The target is a bacterial protein containing a DUF6869 domain. Its binding site is mostly helical, with adjoining loops, and mixes exposed aromatic side chains with acidic ones. The binder is a 75-residue miniprotein that meets it with two helices.

Target sequence: MNEMDWQSLIDAWIAGTDAGPNSLEYEKNWWAIKKVMDWTFQNNHDLLWQFILRTYQRELTDRTLDVLAAGPLEDLISKYGSIYIDRIEILAKKDECFNYLLGGVWQNTASDDIWVRVLQLRREVW

Starting binder: KKEKERRRRRLRERLKIYSKLLDWLREEYEEVLENGDDDDEEDRELRELIKQVVAFFRFKILRILLALKELEEEE

Every structure and every effect on binding described here comes from computation, not from experiment. Each step is compared with the parent sequence, the best design up to that point. Mutated residues always belong to the binder, and the partners they touch belong to the target.

What does R14K+L49M do? Arg14, on the first helix, lies against Asp66 and Ala70, forms a salt bridge with Asp66 and hydrogen-bonds to the Gly104 backbone. Leu49, on the second, grazes Phe41.

Prediction: The modelled interaction gets much weaker, with no reliable placement of the binder. Lysine may not reproduce arginine's multiple bonds, though either mutation could be responsible.

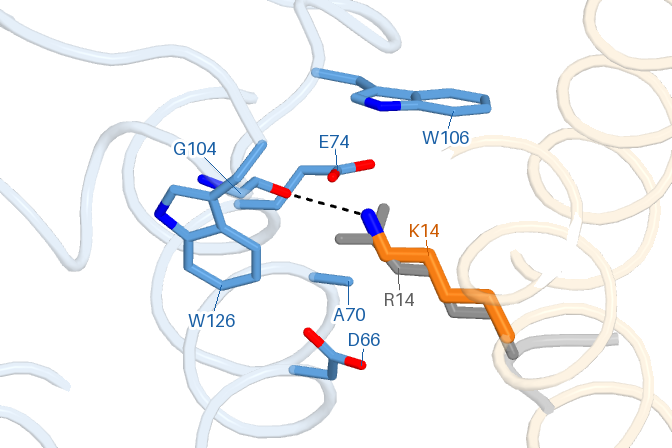
R14K near target Asp66, Ala70 and Gly104, with the old side chain gray, the new one orange and target residues blue. Only one of the repeated predictions is pictured each time, with dashes for its possible hydrogen bonds; the text counts only contacts that most of the models share.

How about E28I, where the first-helix glutamate hydrogen-bonds to Trp30 and forms a salt bridge with Lys34?

Prediction: This is strongly deleterious, leaving the binding mode uncertain. Isoleucine can make neither bond, which probably explains the loss.

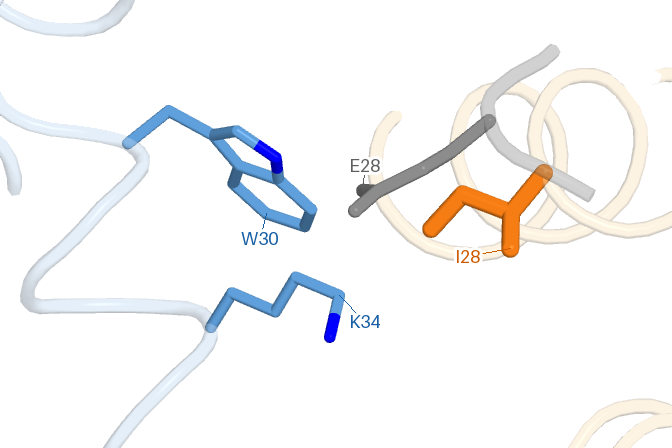
E28I, overlaid on the parent's pose, beside target Trp30 and Lys34.

What follows from I17V+F56Y? Ile17, on the first helix, rests on Pro21, while Phe56, on the second, contacts Phe41, Asp75 and Lys79.

Prediction: Predicted affinity is higher, and this becomes the parent sequence. Val17 still reaches Pro21. Tyr56 touches Phe41, Asp75 and Asn108 and adds a hydrogen bond to Asp75, a plausible but unisolated source of the gain. Binder Glu28 meanwhile loses its salt bridge.

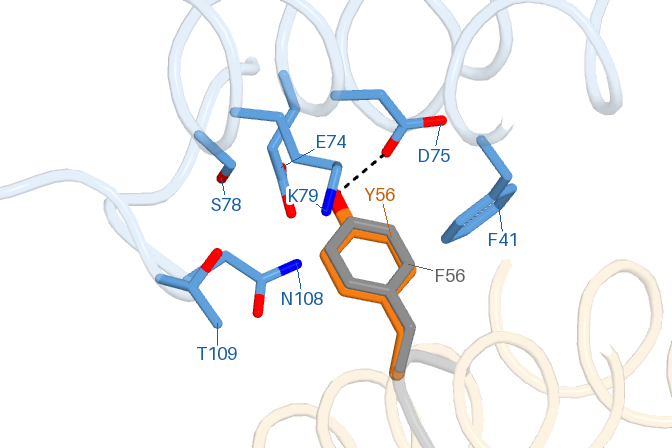
F56Y among target Phe41, Asp75, Lys79 and Asn108.

Now consider K20Q+Y56Q. First-helix Lys20 lies against Pro21 and Tyr26, and Tyr56 bridges Phe41 and Asp75. Can glutamines stand in?

Prediction: The pair is expected to hurt badly, and no dependable complex emerges. Glutamine can hydrogen-bond but offers Phe41 no ring; losing the lysine may also matter.

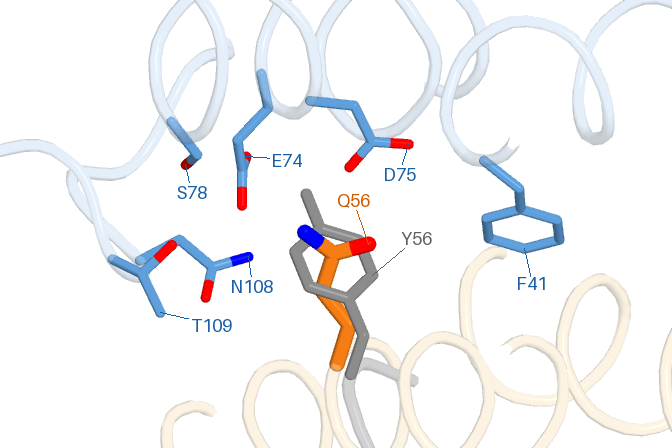
Y56Q near target Phe41, Asp75 and Asn108.

What happens with K20M+K60L? Lys20 touches Pro21 and Tyr26, while second-helix Lys60 pairs with Glu74 and Asp75 and hydrogen-bonds to the Ala70 backbone.

Prediction: The variant is far inferior by the score and cannot be placed with confidence. Leucine would leave two carboxylates without their positive partner, the likelier of the two problems.

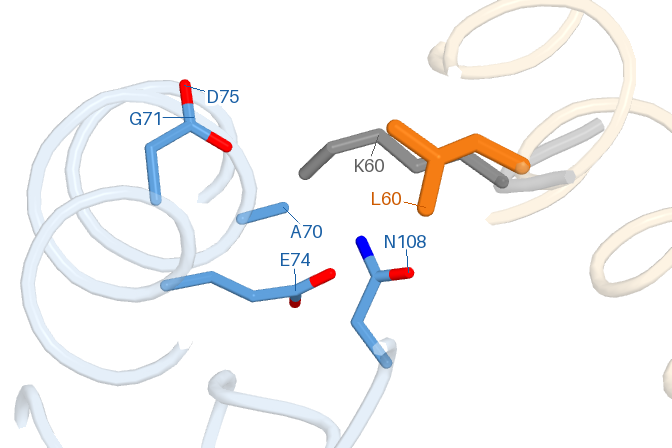
K60L, overlaid on the parent's pose, near target Ala70, Glu74 and Asp75.

What about R10K alone? In this parent, first-helix Arg10 contacts Trp126 and Asp66, forming a salt bridge with the latter.

Prediction: Predicted affinity is much lower, with no trustworthy pose. Charge is preserved, so arginine's shape may matter in this background, but that is tentative.

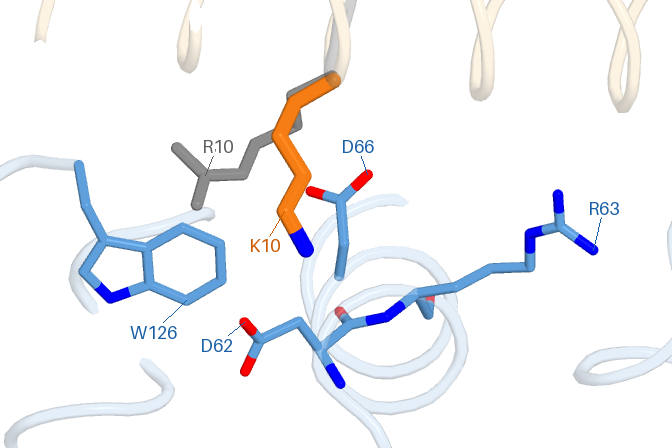
R10K, overlaid on the parent's pose, near target Asp66 and Trp126.

Suppose the same mutation comes as R10K+I64Q. Arg10 contacts Asp66 and Trp126, and second-helix Ile64 rests on Trp106. What then?

Prediction: Again the modelled interaction is much weaker and the placement unreliable. R10K alone already does this, so little can be learned about Gln64.

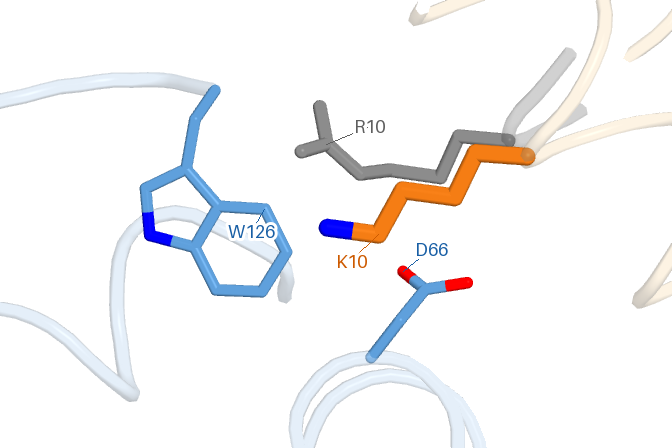
R10K, superposed on the parent's pose, with target Asp66 and Trp126.

Where does R58Q+R63M lead? On the binder's second helix, Arg58 has no consistent partner and Arg63 lies against Trp106.

Prediction: The pair is beneficial and is carried forward. Met63 stays on Trp106, where an uncharged, flexible side chain may suit the indole ring, though Gln58, still without a partner, could contribute. Elsewhere, binder Tyr18 gains a hydrogen bond to the Gly71 backbone, Leu25 reaches Trp30, and Glu28 regains its salt bridge.

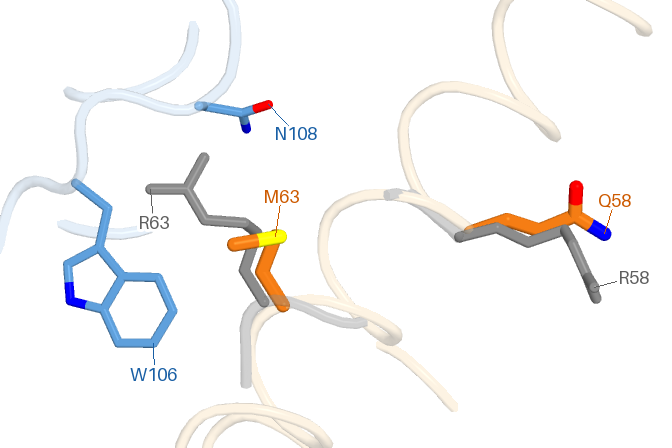
R63M and R58Q, shown with target Trp106 and Asn108.

How does L49I+Y56I fare, given that Leu49 only brushes Phe41 while Tyr56 contacts Phe41, Asn108 and Asp75?

Prediction: It is strongly deleterious, with no settled binding mode. Isoleucine at 56 has neither ring nor hydroxyl, the more probable cause.

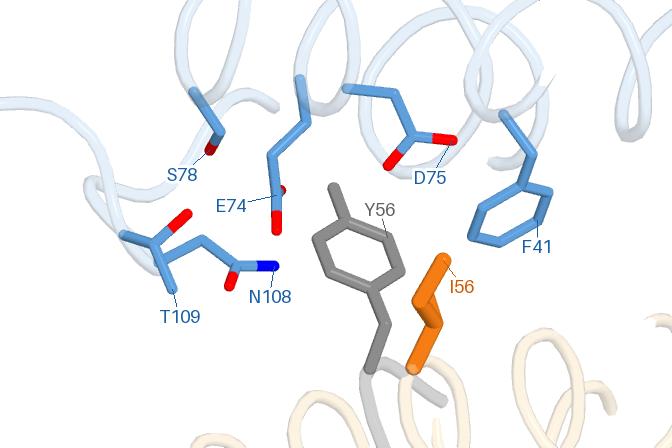
Y56I near target Phe41, Asp75 and Asn108.

What should we expect of R10Q+F57N? Arg10 leans on Asp66 and Trp126, and second-helix Phe57 covers Met37 and Phe41.

Prediction: Predicted affinity is far lower, and the pose is in doubt. Small, polar asparagine seems a poor match for that hydrophobic patch, but the effect of Gln10 cannot be separated.

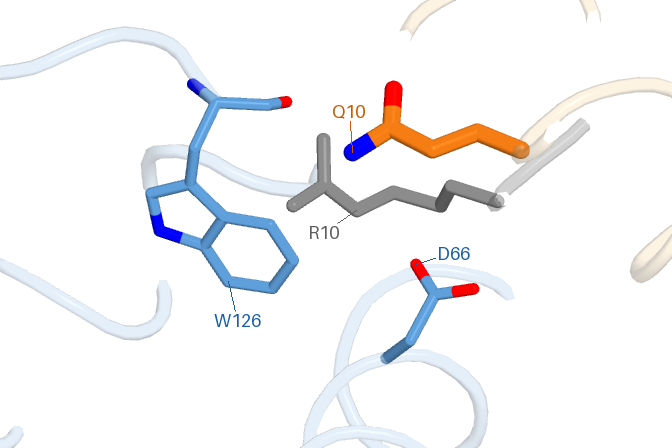
R10Q beside target Asp66 and Trp126.

What does W24K do to a first-helix position where tryptophan lies against Glu27 and Trp30?

Prediction: The modelled interaction gets stronger, giving a new parent sequence. Lys24 keeps contact with Trp30 and forms a salt bridge with Glu27, as binder Lys20 now does too. Better charge matching probably outweighs binder Leu25 losing touch with Trp30.

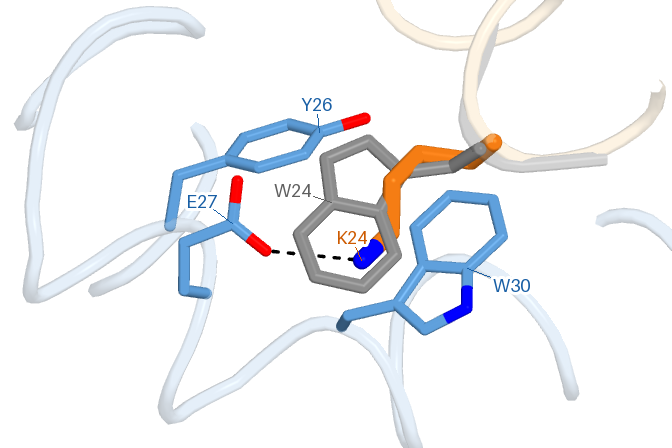
W24K near target Tyr26, Glu27 and Trp30.

And R14I+E28R? Arg14 bonds to Asp66 and the Gly104 backbone, and Glu28 to Trp30 and Lys34.

Prediction: This is expected to hurt greatly. Ile14 touches Asp66, Val67 and Ala70 without polar bonds, Arg28 finds no stable partner, and binder Leu21 loses Trp30. Repulsion between Arg28 and the target's Lys34 may add to the cost of the lost bonds.

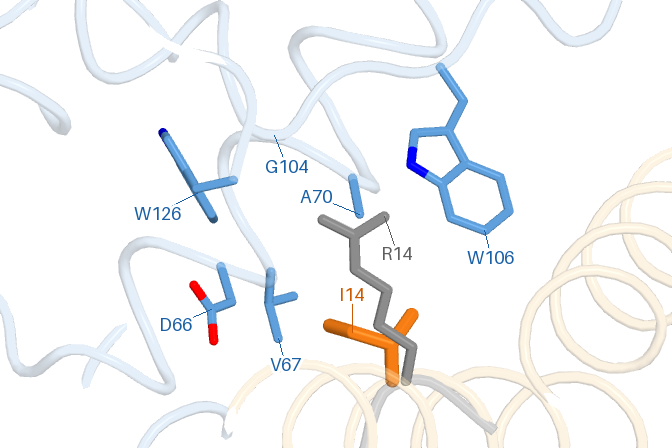
R14I near target Asp66, Val67, Ala70 and Gly104.

What comes of E30A+V53A, when binder Glu30, on the first helix, has no regular partner and Val53, on the second, touches Phe41?

Prediction: The pair is neutral, so the parent stays. Ala30 remains uninvolved and Ala53 still reaches Phe41, suggesting that little bulk is needed there.

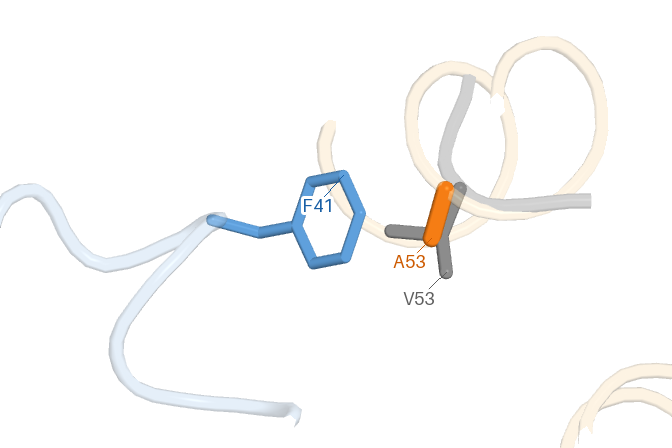
V53A beside target Phe41.

How does R14Y+V53I compare? Arg14 engages Asp66, Ala70 and Gly104, while Val53 sits on Phe41.

Prediction: Predicted affinity is about the same, and the parent is kept. Tyr14 lies against Asp66 and Ala70 and hydrogen-bonds to the Asp66 backbone, while Ile53 keeps Phe41. Binder Arg10 picks up a salt bridge with Asp66, perhaps compensating for the one lost.

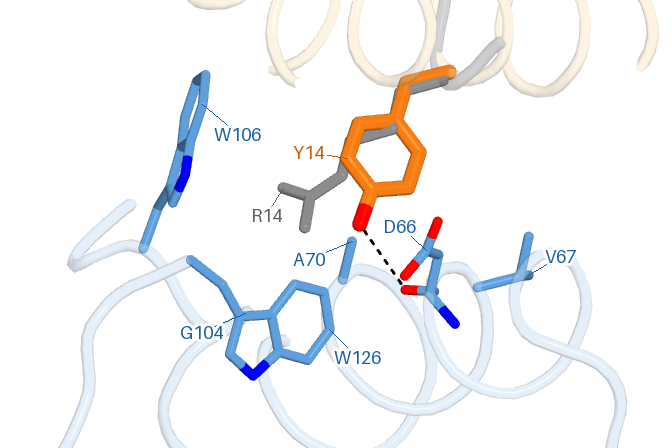
R14Y near target Asp66, Ala70 and Gly104.

What is the effect of L21D+F59L? First-helix Leu21 contacts Trp30 and Met37, and second-helix Phe59 contacts Asn108.

Prediction: The score hardly moves, and neither mutation is adopted. Asp21 hydrogen-bonds to Tyr26 and still touches Met37, while Leu59 only skims Asn108 and Thr109. New contacts from binder Lys24 to Tyr26, and from Leu25 to Trp30 and Lys34, may offset the lost packing.

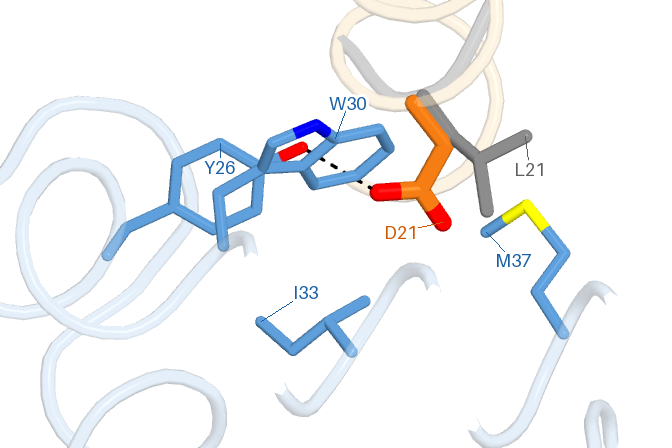
L21D among target Tyr26, Trp30 and Met37.

What if aromatics come in through R10F+K60Y? Arg10 contacts Asp66 and Trp126, and Lys60 bonds to Ala70, Glu74 and Asp75.

Prediction: The design is far inferior by the score, and it docks differently. Phe10 now lies on Val67, Ala70 and Gly71, and Tyr60 on Phe41. Losing the lysine's salt bridges may be what lets the binder shift.

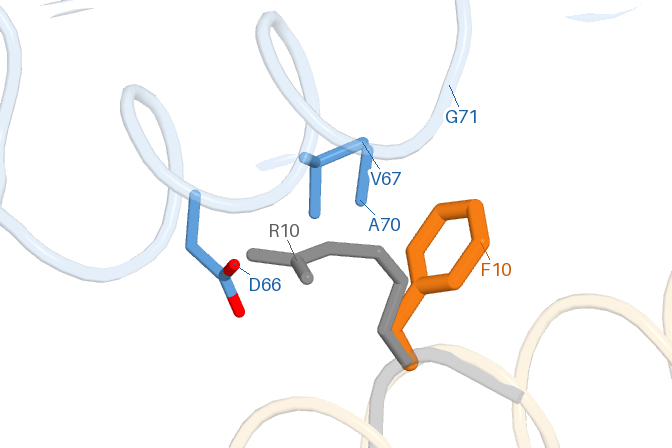
R10F near target Val67, Ala70 and Gly71, with the old binder overlaid on the new pose.

What about L21S+I64T, where Leu21 rests on Trp30 and Met37, and Ile64 on Trp106?

Prediction: The change is neutral and is not retained. Both smaller residues make only glancing contacts, and binder Tyr18 loses its hydrogen bond to the Ala70 backbone. The contacts do not explain why this costs so little.

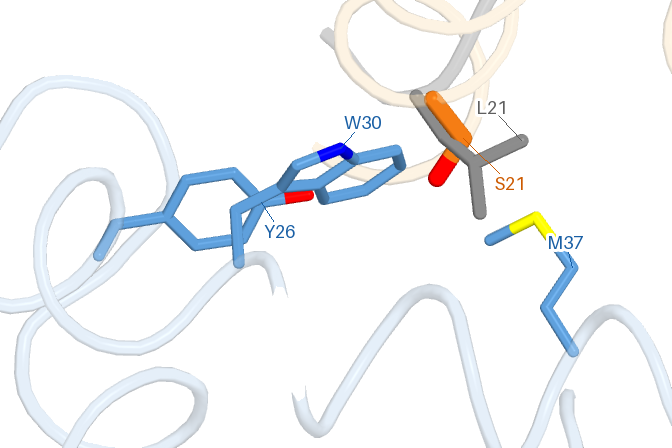
L21S near target Tyr26, Trp30 and Met37.

Where does L25F+Y56V leave us? First-helix Leu25 touches Met37, and Tyr56 spans Phe41, Asp75 and Asn108.

Prediction: The modelled interaction gets weaker. Phe25 keeps Met37, but Val56 has no lasting contact, probably because it is too short to reach the tyrosine's partners.

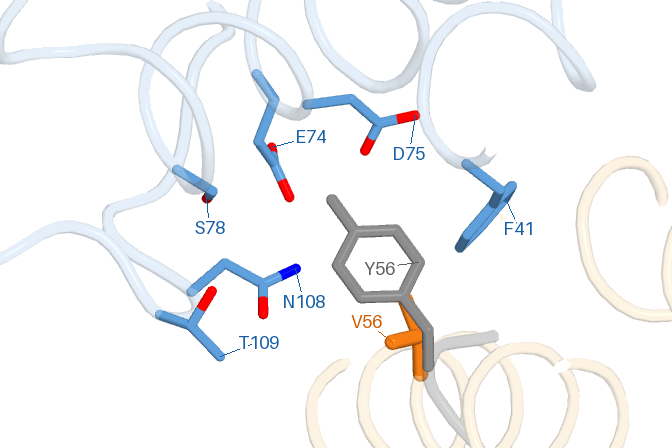
Y56V near target Phe41, Asp75 and Asn108.

What does R10K do in the present parent, where Arg10 touches Asp66 and Trp126 without a salt bridge?

Prediction: It is neutral, and the parent stands. Lys10 scarcely reaches either residue. The contrast with its earlier large penalty suggests that this position depends on context, perhaps on whether Arg10 is making that salt bridge.

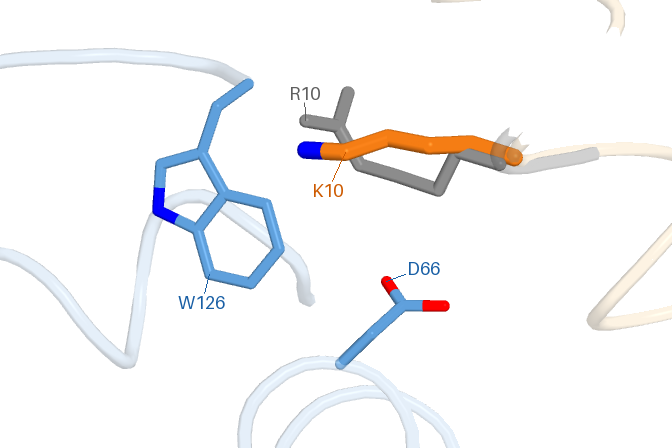
R10K alongside target Asp66 and Trp126.

The best design overall carries I17V+W24K+F56Y+R58Q+R63M. It is far superior to the start by the score, and its interface is modelled with confidence.

Final binder: KKEKERRRRRLRERLKVYSKLLDKLREEYEEVLENGDDDDEEDRELRELIKQVVAYFQFKILMILLALKELEEEE

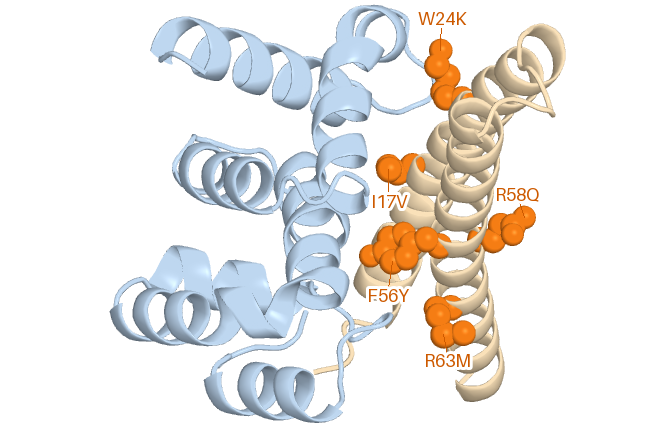
The final complex, with the target pale blue, the binder pale orange and side chains that differ from the start as orange spheres.

So what does this target want? The predictions favor positive charge facing its acidic residues: binder Lys24 and Lys20 at Glu27, Lys60 at Glu74 and Asp75, and Arg14 at Asp66. Position 14 also accepts tyrosine, in a variant where binder Arg10 takes over the salt bridge. Binder position 28 is best left as glutamate, facing the target's Trp30 and Lys34.

They also favor aromatics at the target's Phe41, with binder Tyr56 additionally hydrogen-bonding to Asp75 and Phe57 covering Met37, and they are consistent with methionine at binder position 63 against Trp106. Binder positions 21, 30, 53, 59 and 64 look more forgiving.

They argue against isoleucine at binder position 28, non-aromatic residues at 56, removing the charge at 60, and assuming that lysine can replace arginine at 10 or 14. Most of these preferences rest on paired mutations, so the share of each position remains an inference.